User: The target is a toxin from Aurantimonas sp. 22II-16-19i, possibly a single domain of it.

Target sequence: MKIAWSDEKDAILKQQYGFGFDRVVVALSAERLLDERAHPNRVRYPHQYQWIVEIDGYAWVVPFVRRADGVFFKTMYPSRKATKHYLESRK

Starting nanobody, numbered sequentially along the chain: QVQLVESGGGLVQAGGSLRLSCAASGRITAAYRMGWFRQAPGKEREFVAAIGHIFGKTYYADSVKGRFTISRDNAKNTVYLQMNSLKPEDTAVYYCAALYSHGRTLTEEAVAYWGQGTQVTVSS

Folding the sequences together gives this model.
Amino acid sequence: MKIAWSDEKDAILKQQYGFGFDRVVVALSAERLLDERAHPNRVRYPHQYQWIVEIDGYAWVVPFVRRADGVFFKTMYPSRKATKHYLESRK
Amino acid sequence: QVQLVESGGGLVQAGGSLRLSCAASGRITAAYRMGWFRQAPGKEREFVAAIGHIFGKTYYADSVKGRFTISRDNAKNTVYLQMNSLKPEDTAVYYCAALYSHGRTLTEEAVAYWGQGTQVTVSS
């Protein structure tokens, strides 16, 4: 599978968070994908999906679109709700 | 709900080959590895092989490494186990499994969904 993103968006994320999409790829290769789900706003974003990825003990939401041979990352952001649901629940 | 359906089991002589298939119904997301376990009579179910979704990384039990090959066809939502150089000790019920990938070892505890199993019998 091929993974791509906008270099311009990646630069913005690096300024905002201190890292960008390459850190998502590292986490995916280290088996830190927590979930995949359809975008919750299916009307506005009918073709978007989300990967929930653990980075440094916190859950990040990574919206993406599918391509013929891979995915294209749109953005990434940390999620307290996803962190509580996927990383702090005990059973 | 995900259902996993195995096929391709049967009787084969030692040194022979079989190819198992596992078709998934429903949505198997990238958060799962797909794989195979087996259970011989009177023994505990053991890990055989698994394959990751995104990068296709493969994992094998030591007892099958070099003889078995796991592969997947994402378009068909199907995983295959090519079993070569079969031995009588490979005789078991083979189960397809979907395993959580995050932070978990390749054990039954990581399995979210099981198939019904298919019998493989290797005669000497």

Reply: The structures and outcomes discussed here come from a structural model, so they are plausible predictions that no measurement has verified.

User: What happens with A31T and I54L in the nanobody?

Reply: Predicted affinity decreases sharply. Ala31 in CDR1 lies against the target's Leu33 and Asp35, while Ile54 in CDR2 meets its Met1, Leu28 and Trp51. The mutant has no reliable binding pose. Threonine adds bulk and leucine moves a branch point, so either could upset a close fit. The starting sequence remains the working design.

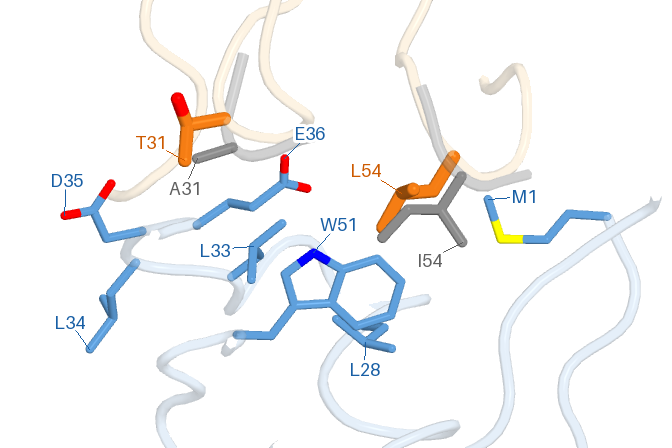
A31T and I54L near target Met1, Leu28, Leu33, Asp35 and Trp51, with old side chains gray, new ones orange and target residues blue. Only one of the repeated predictions is pictured each time, with dashes for its possible hydrogen bonds; the text follows the consensus of the predictions, so the two can differ.

User: What about I54V with S101G?

Reply: This pair is predicted to be neutral. The shorter Val54 keeps target Met1 and Trp51, loses Leu28 and adds a backbone hydrogen bond with Met1. In CDR3, Ser101 only grazes target Glu31 and Leu33, and glycine grazes just Glu31. Elsewhere, binder Arg33 gains a salt bridge to Glu31, and binder Tyr100 packs against Leu34 and hydrogen-bonds to its backbone. Gains and losses may cancel, and neither mutation is kept.

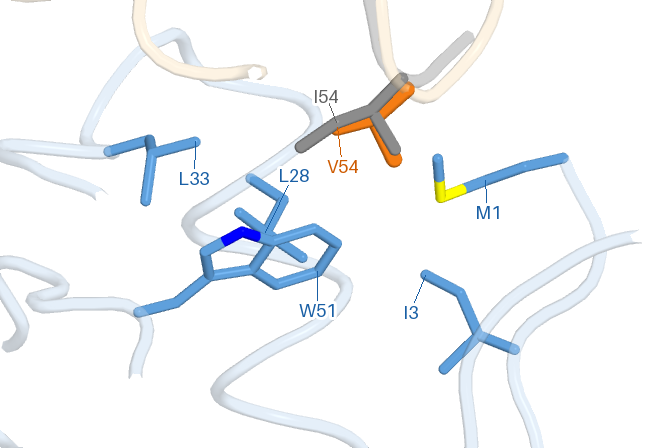
I54V beside target Met1, Leu28 and Trp51.

User: How do A31K and R33H fare in CDR1?

Reply: Computed binding goes down. Lys31 forms a salt bridge with target Asp35 but gives up alanine's contact with Leu33. Histidine at binder position 33, like the arginine, hardly reaches target Glu31, and binder His102 stops packing against Glu54. The new charge pair apparently cannot make up for what is lost, so the working design stands.

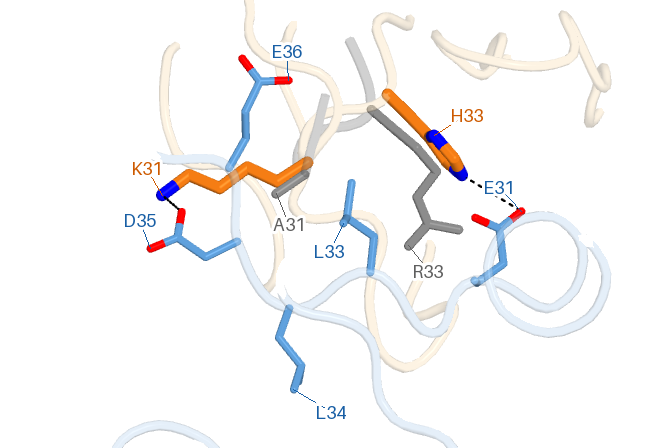
A31K and R33H near target Glu31, Leu33 and Asp35.

User: What does F55S do?

Reply: It is predicted to be severely damaging and is dropped. Phe55 in CDR2 rests on the target's Ile3, Leu28 and Ser29, a largely nonpolar patch where a strand meets a helix. With serine, no convincing complex emerges. A small polar group probably cannot cover that surface, which suggests the ring is an anchor.

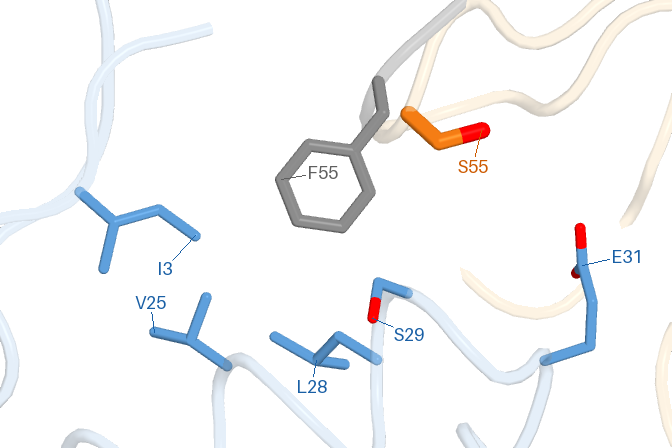
F55S laid onto the earlier design's pose, with target Ile3, Leu28 and Ser29.

User: And F55W?

Reply: Predicted affinity decreases. Tryptophan retains target Ile3, Leu28 and Ser29 and also reaches Val25, so the contacts alone don't explain the drop. The larger ring may fit the patch less comfortably despite touching more of it. Phe55 stays.

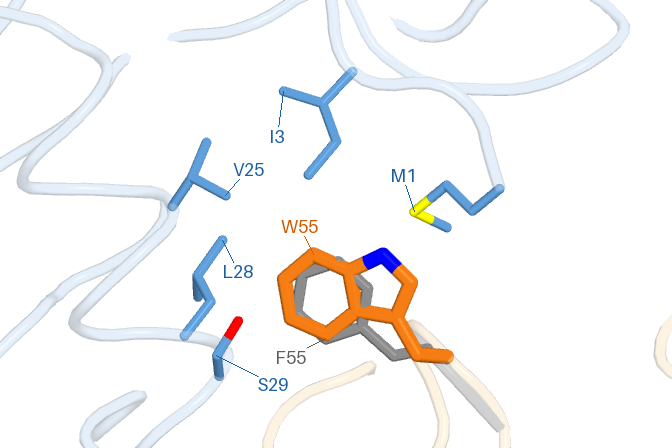
F55W among target Ile3, Val25, Leu28 and Ser29.

User: What comes of T29S together with F55E?

Reply: Computed binding goes down steeply, and both are discarded. Thr29 in CDR1 normally leans on target Glu36, and Phe55 covers the patch around Ile3 and Leu28, but this variant cannot be placed with confidence. Putting a charge on that greasy surface is the likelier cause, although the serine's share is unknown.

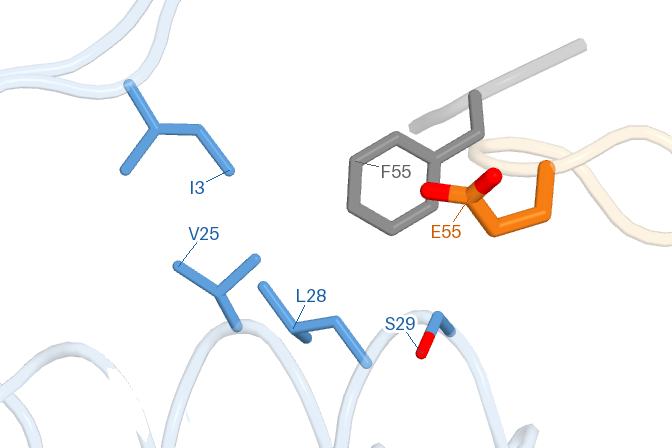
F55E near target Ile3, Val25, Leu28 and Ser29.

User: Suppose the mutations are T29F and I54Y?

Reply: They are predicted to be strongly deleterious. Aromatic rings replace Thr29, beside target Glu36, and Ile54, against target Met1, Leu28 and Trp51, and the model finds no dependable pose. Crowding at either site could be responsible. The working design is still the starting one.

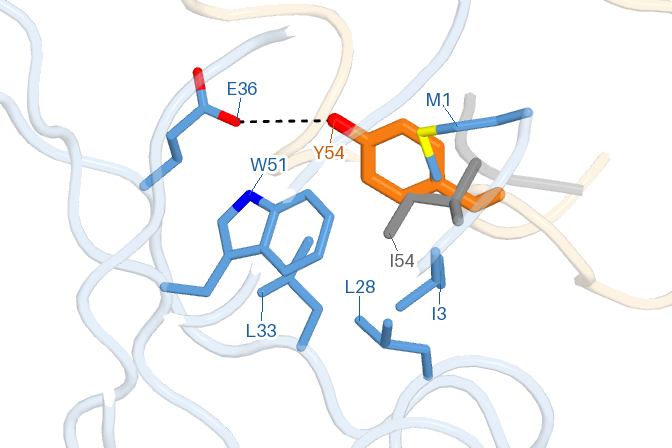
I54Y near target Met1, Leu28 and Trp51.

User: How about H53K in CDR2?

Reply: Predicted affinity increases, and this becomes the working design. His53 only brushes target Met1, and lysine makes no lasting contact at all. The gains appear in CDR3, where Tyr100 packs against target Leu34 and hydrogen-bonds to its backbone, and His102 now meets Leu33. The effect seems indirect, perhaps a change in how the loops settle.

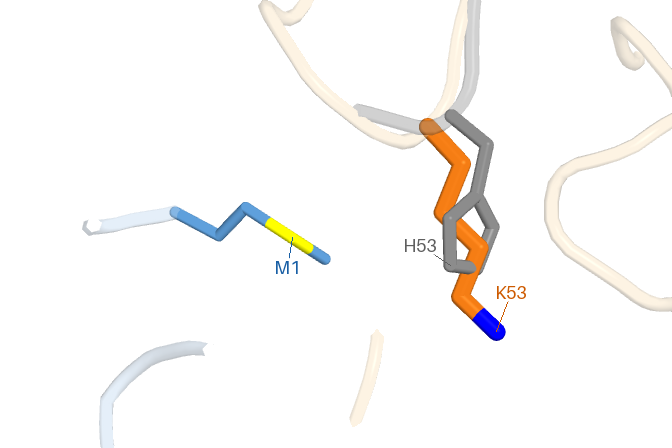
H53K with target Met1.

User: What do S101A and H102Y do on that background?

Reply: The pair is predicted to be beneficial, and both join the working design. Tyr102 preserves histidine's packing on target Arg32, Leu33, Leu34 and Glu54 and its hydrogen bond to Glu54, while adding one to Arg32. Ala101 grazes Glu31 and leaves Leu33.

Elsewhere, binder Lys57 forms a salt bridge with target Glu31, Gly103 makes a backbone hydrogen bond with it, and Arg27 meets target Arg66, though Tyr100 lets go of Leu34. A ring tipped with a hydroxyl plausibly suits this mix of leucines and charged residues, but the two mutations cannot be credited separately.

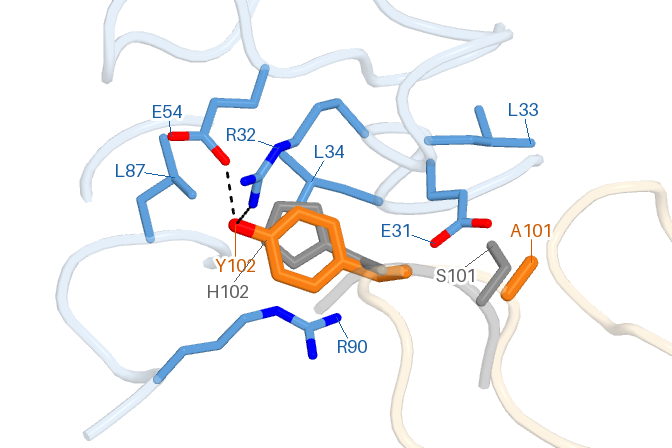
H102Y and S101A near target Glu31, Arg32, Leu33, Leu34 and Glu54.

User: What is the result of F55Y with G103L?

Reply: Predicted affinity decreases greatly, leaving no trustworthy pose, and neither is retained. Tyrosine brings a hydroxyl to the patch of target Ile3, Leu28 and Ser29. Leucine adds a side chain where Gly103 in CDR3 bonds backbone to backbone with target Glu31. Either could disturb a close approach.

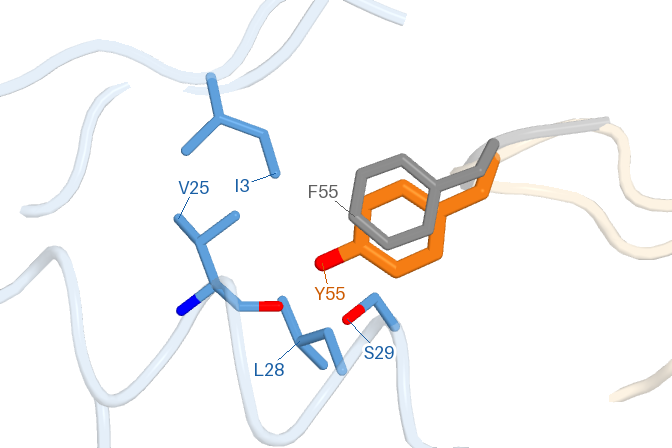
F55Y laid onto the earlier design's pose, with target Ile3, Leu28 and Ser29.

User: And G103R alone?

Reply: It is predicted to be deleterious. The backbone hydrogen bond with target Glu31 disappears, and arginine finds no stable partner. Binder Arg104 ends up near the like-charged target Arg32. Although binder Ala31 gains contact with Leu33, Arg27 leaves Arg66, and the backbone hydrogen bonds from Ala30 to target Glu36 and Ile54 to target Met1 are lost. Glycine stays, and its small size or flexibility probably lets the loop lie close.

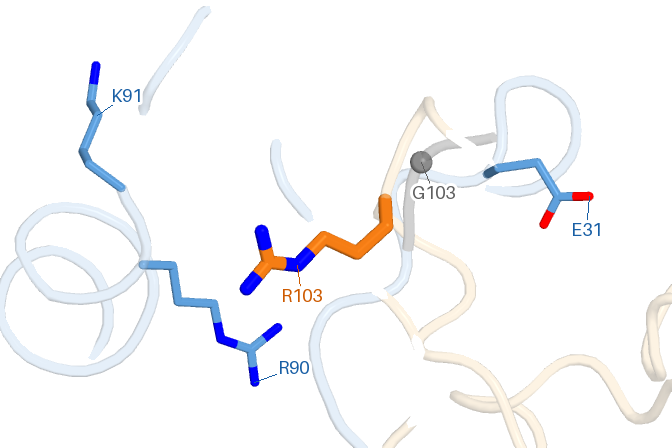
G103R with target Glu31, Arg90 and Lys91.

User: What happens with A31S?

Reply: Computed binding goes down, so alanine is kept. Serine touches target Asp35 just as alanine does, which leaves the contacts with no explanation to offer. Possibly even an added hydroxyl is awkward here, in line with the poorer results for pairs containing threonine or lysine at this position.

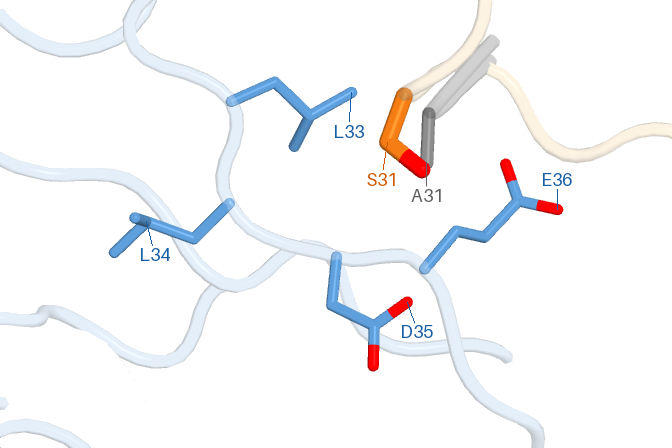
A31S near target Leu33 and Asp35.

User: How does F55M with Y102L turn out?

Reply: It is predicted to be highly damaging, with no credible pose, and is set aside. Methionine replaces the ring on target Ile3, Leu28 and Ser29. Leucine replaces the ring on Leu33 and Leu34 and cannot supply tyrosine's hydrogen bonds to Arg32 and Glu54. Nonpolar character alone seems insufficient at one or both sites.

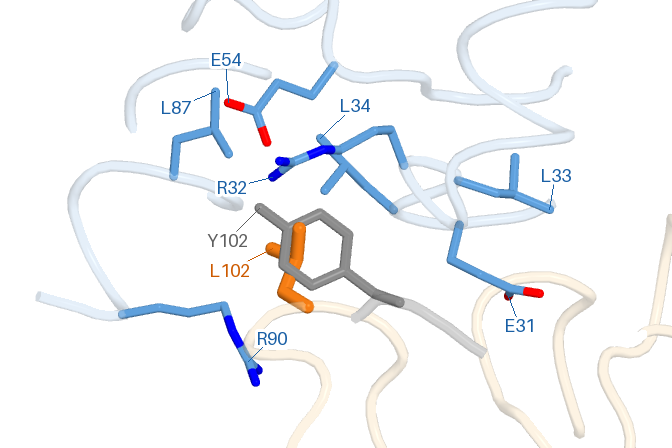
Y102L near target Arg32, Leu33, Leu34 and Glu54.

User: What about R27K and A31F in CDR1?

Reply: Computed binding goes down by a wide margin, and the working design holds. Arg27 lies against target Arg66 despite their like charges, and Ala31 against Asp35, but the mutant's placement is uncertain. Lysine preserves the charge, whereas phenylalanine is far bulkier than alanine. That makes position 31 the stronger suspect, without proving it.

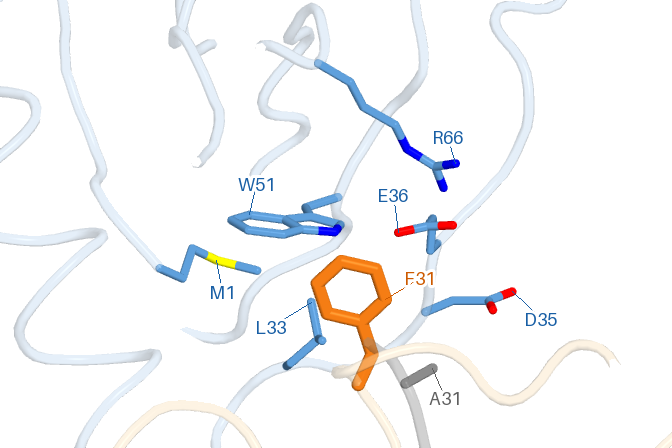
A31F near target Leu33, Asp35 and Glu36.

User: And Y59I with Y102Q?

Reply: Predicted affinity decreases heavily, so both tyrosines stay. Tyr59 in CDR2 hydrogen-bonds to target Glu31, which the isoleucine side chain cannot do. Gln102 retains only Leu34, losing Leu33 and the bonds to Arg32 and Glu54. Binder Arg33 also loses its salt bridge to Glu31, Ala30 its bond to Glu36, and Arg27 its packing on Arg66. The polar network appears to unravel, though the blame cannot be divided.

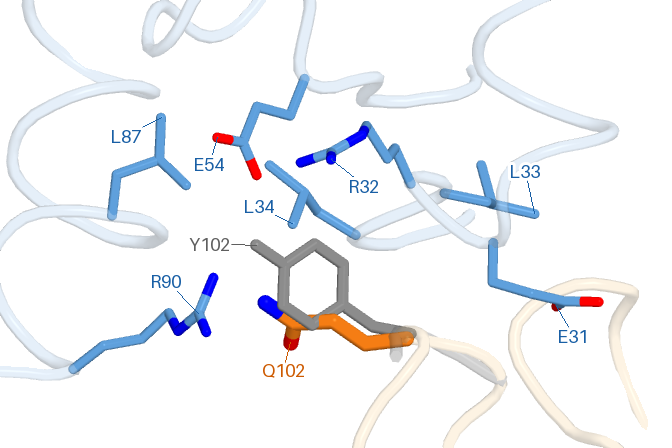
Y102Q near target Arg32, Leu33, Leu34 and Glu54.

User: What do T105D and A112D do in CDR3?

Reply: They are predicted to be advantageous and enter the working design. Neither position holds a steady contact with the target, before or after. Binder Tyr100 regains its packing and hydrogen bond with Leu34, and Ala31 meets Leu33, while Ala30 loses its bond to Glu36 and Arg27 moves away from Arg66. The aspartates may alter loop shape or charge balance, but the contacts don't establish a cause.

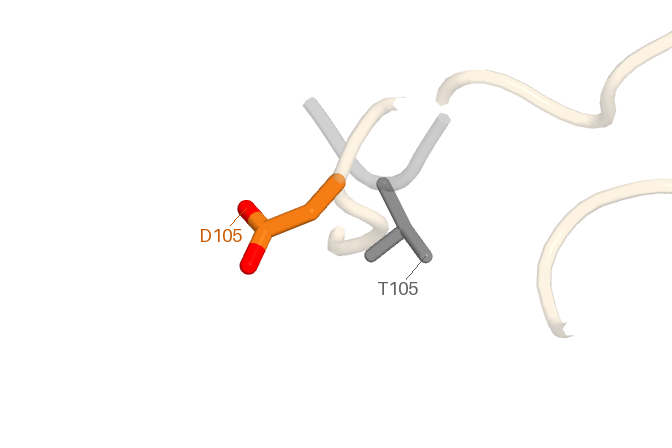
T105D, with no target residue close enough to be drawn.

User: Which design is best overall, and what does this target want?

Reply: The best carries H53K, S101A, H102Y, T105D and A112D. Its predicted affinity is far above that of the start, and its interface is modelled with confidence.

Final sequence: QVQLVESGGGLVQAGGSLRLSCAASGRITAAYRMGWFRQAPGKEREFVAAIGKIFGKTYYADSVKGRFTISRDNAKNTVYLQMNSLKPEDTAVYYCAALYAYGRDLTEEAVDYWGQGTQVTVSS

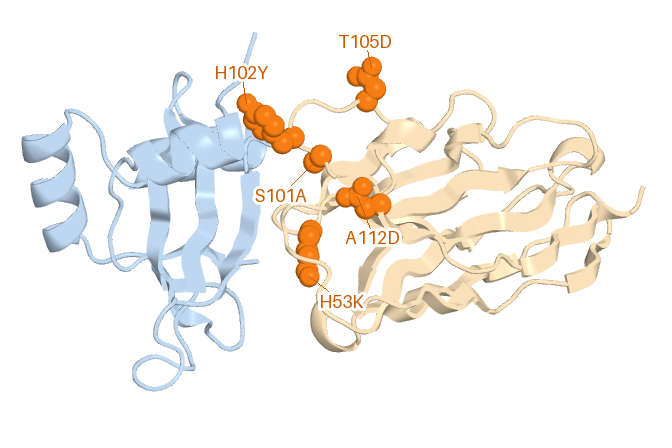
The whole final complex, with the target pale blue, the binder pale orange and side chains that differ from the start as orange spheres.

The predictions favor a closely fitted nonpolar pair in CDR2: Phe55 on target Ile3, Leu28 and Ser29, and Ile54 on Met1, Leu28 and Trp51. Valine at 54 appears tolerated, at least alongside S101G. In CDR1 they favor compact side chains, with Thr29 on target Glu36, Ala30 on Trp51 and Ala31 on Leu33.

In CDR3 they favor an aromatic ring able to hydrogen-bond at 102, where the final tyrosine packs against target Arg32, Leu34, Glu54 and Leu87, followed by glycine at 103. Tyr100 adds a hold on Leu34. Target Glu31 is the polar focus, taking a salt bridge from binder Arg33 and a hydrogen bond from Tyr59, with Ala101 alongside. Positions off the interface can matter too, as Lys53 and the aspartate pair suggest.

The predictions argue against replacing Phe55, enlarging Ala31 or Gly103, or removing the ring at 102, though some of that evidence comes from paired mutations. They also show that an extra contact or salt bridge does not by itself raise computed binding.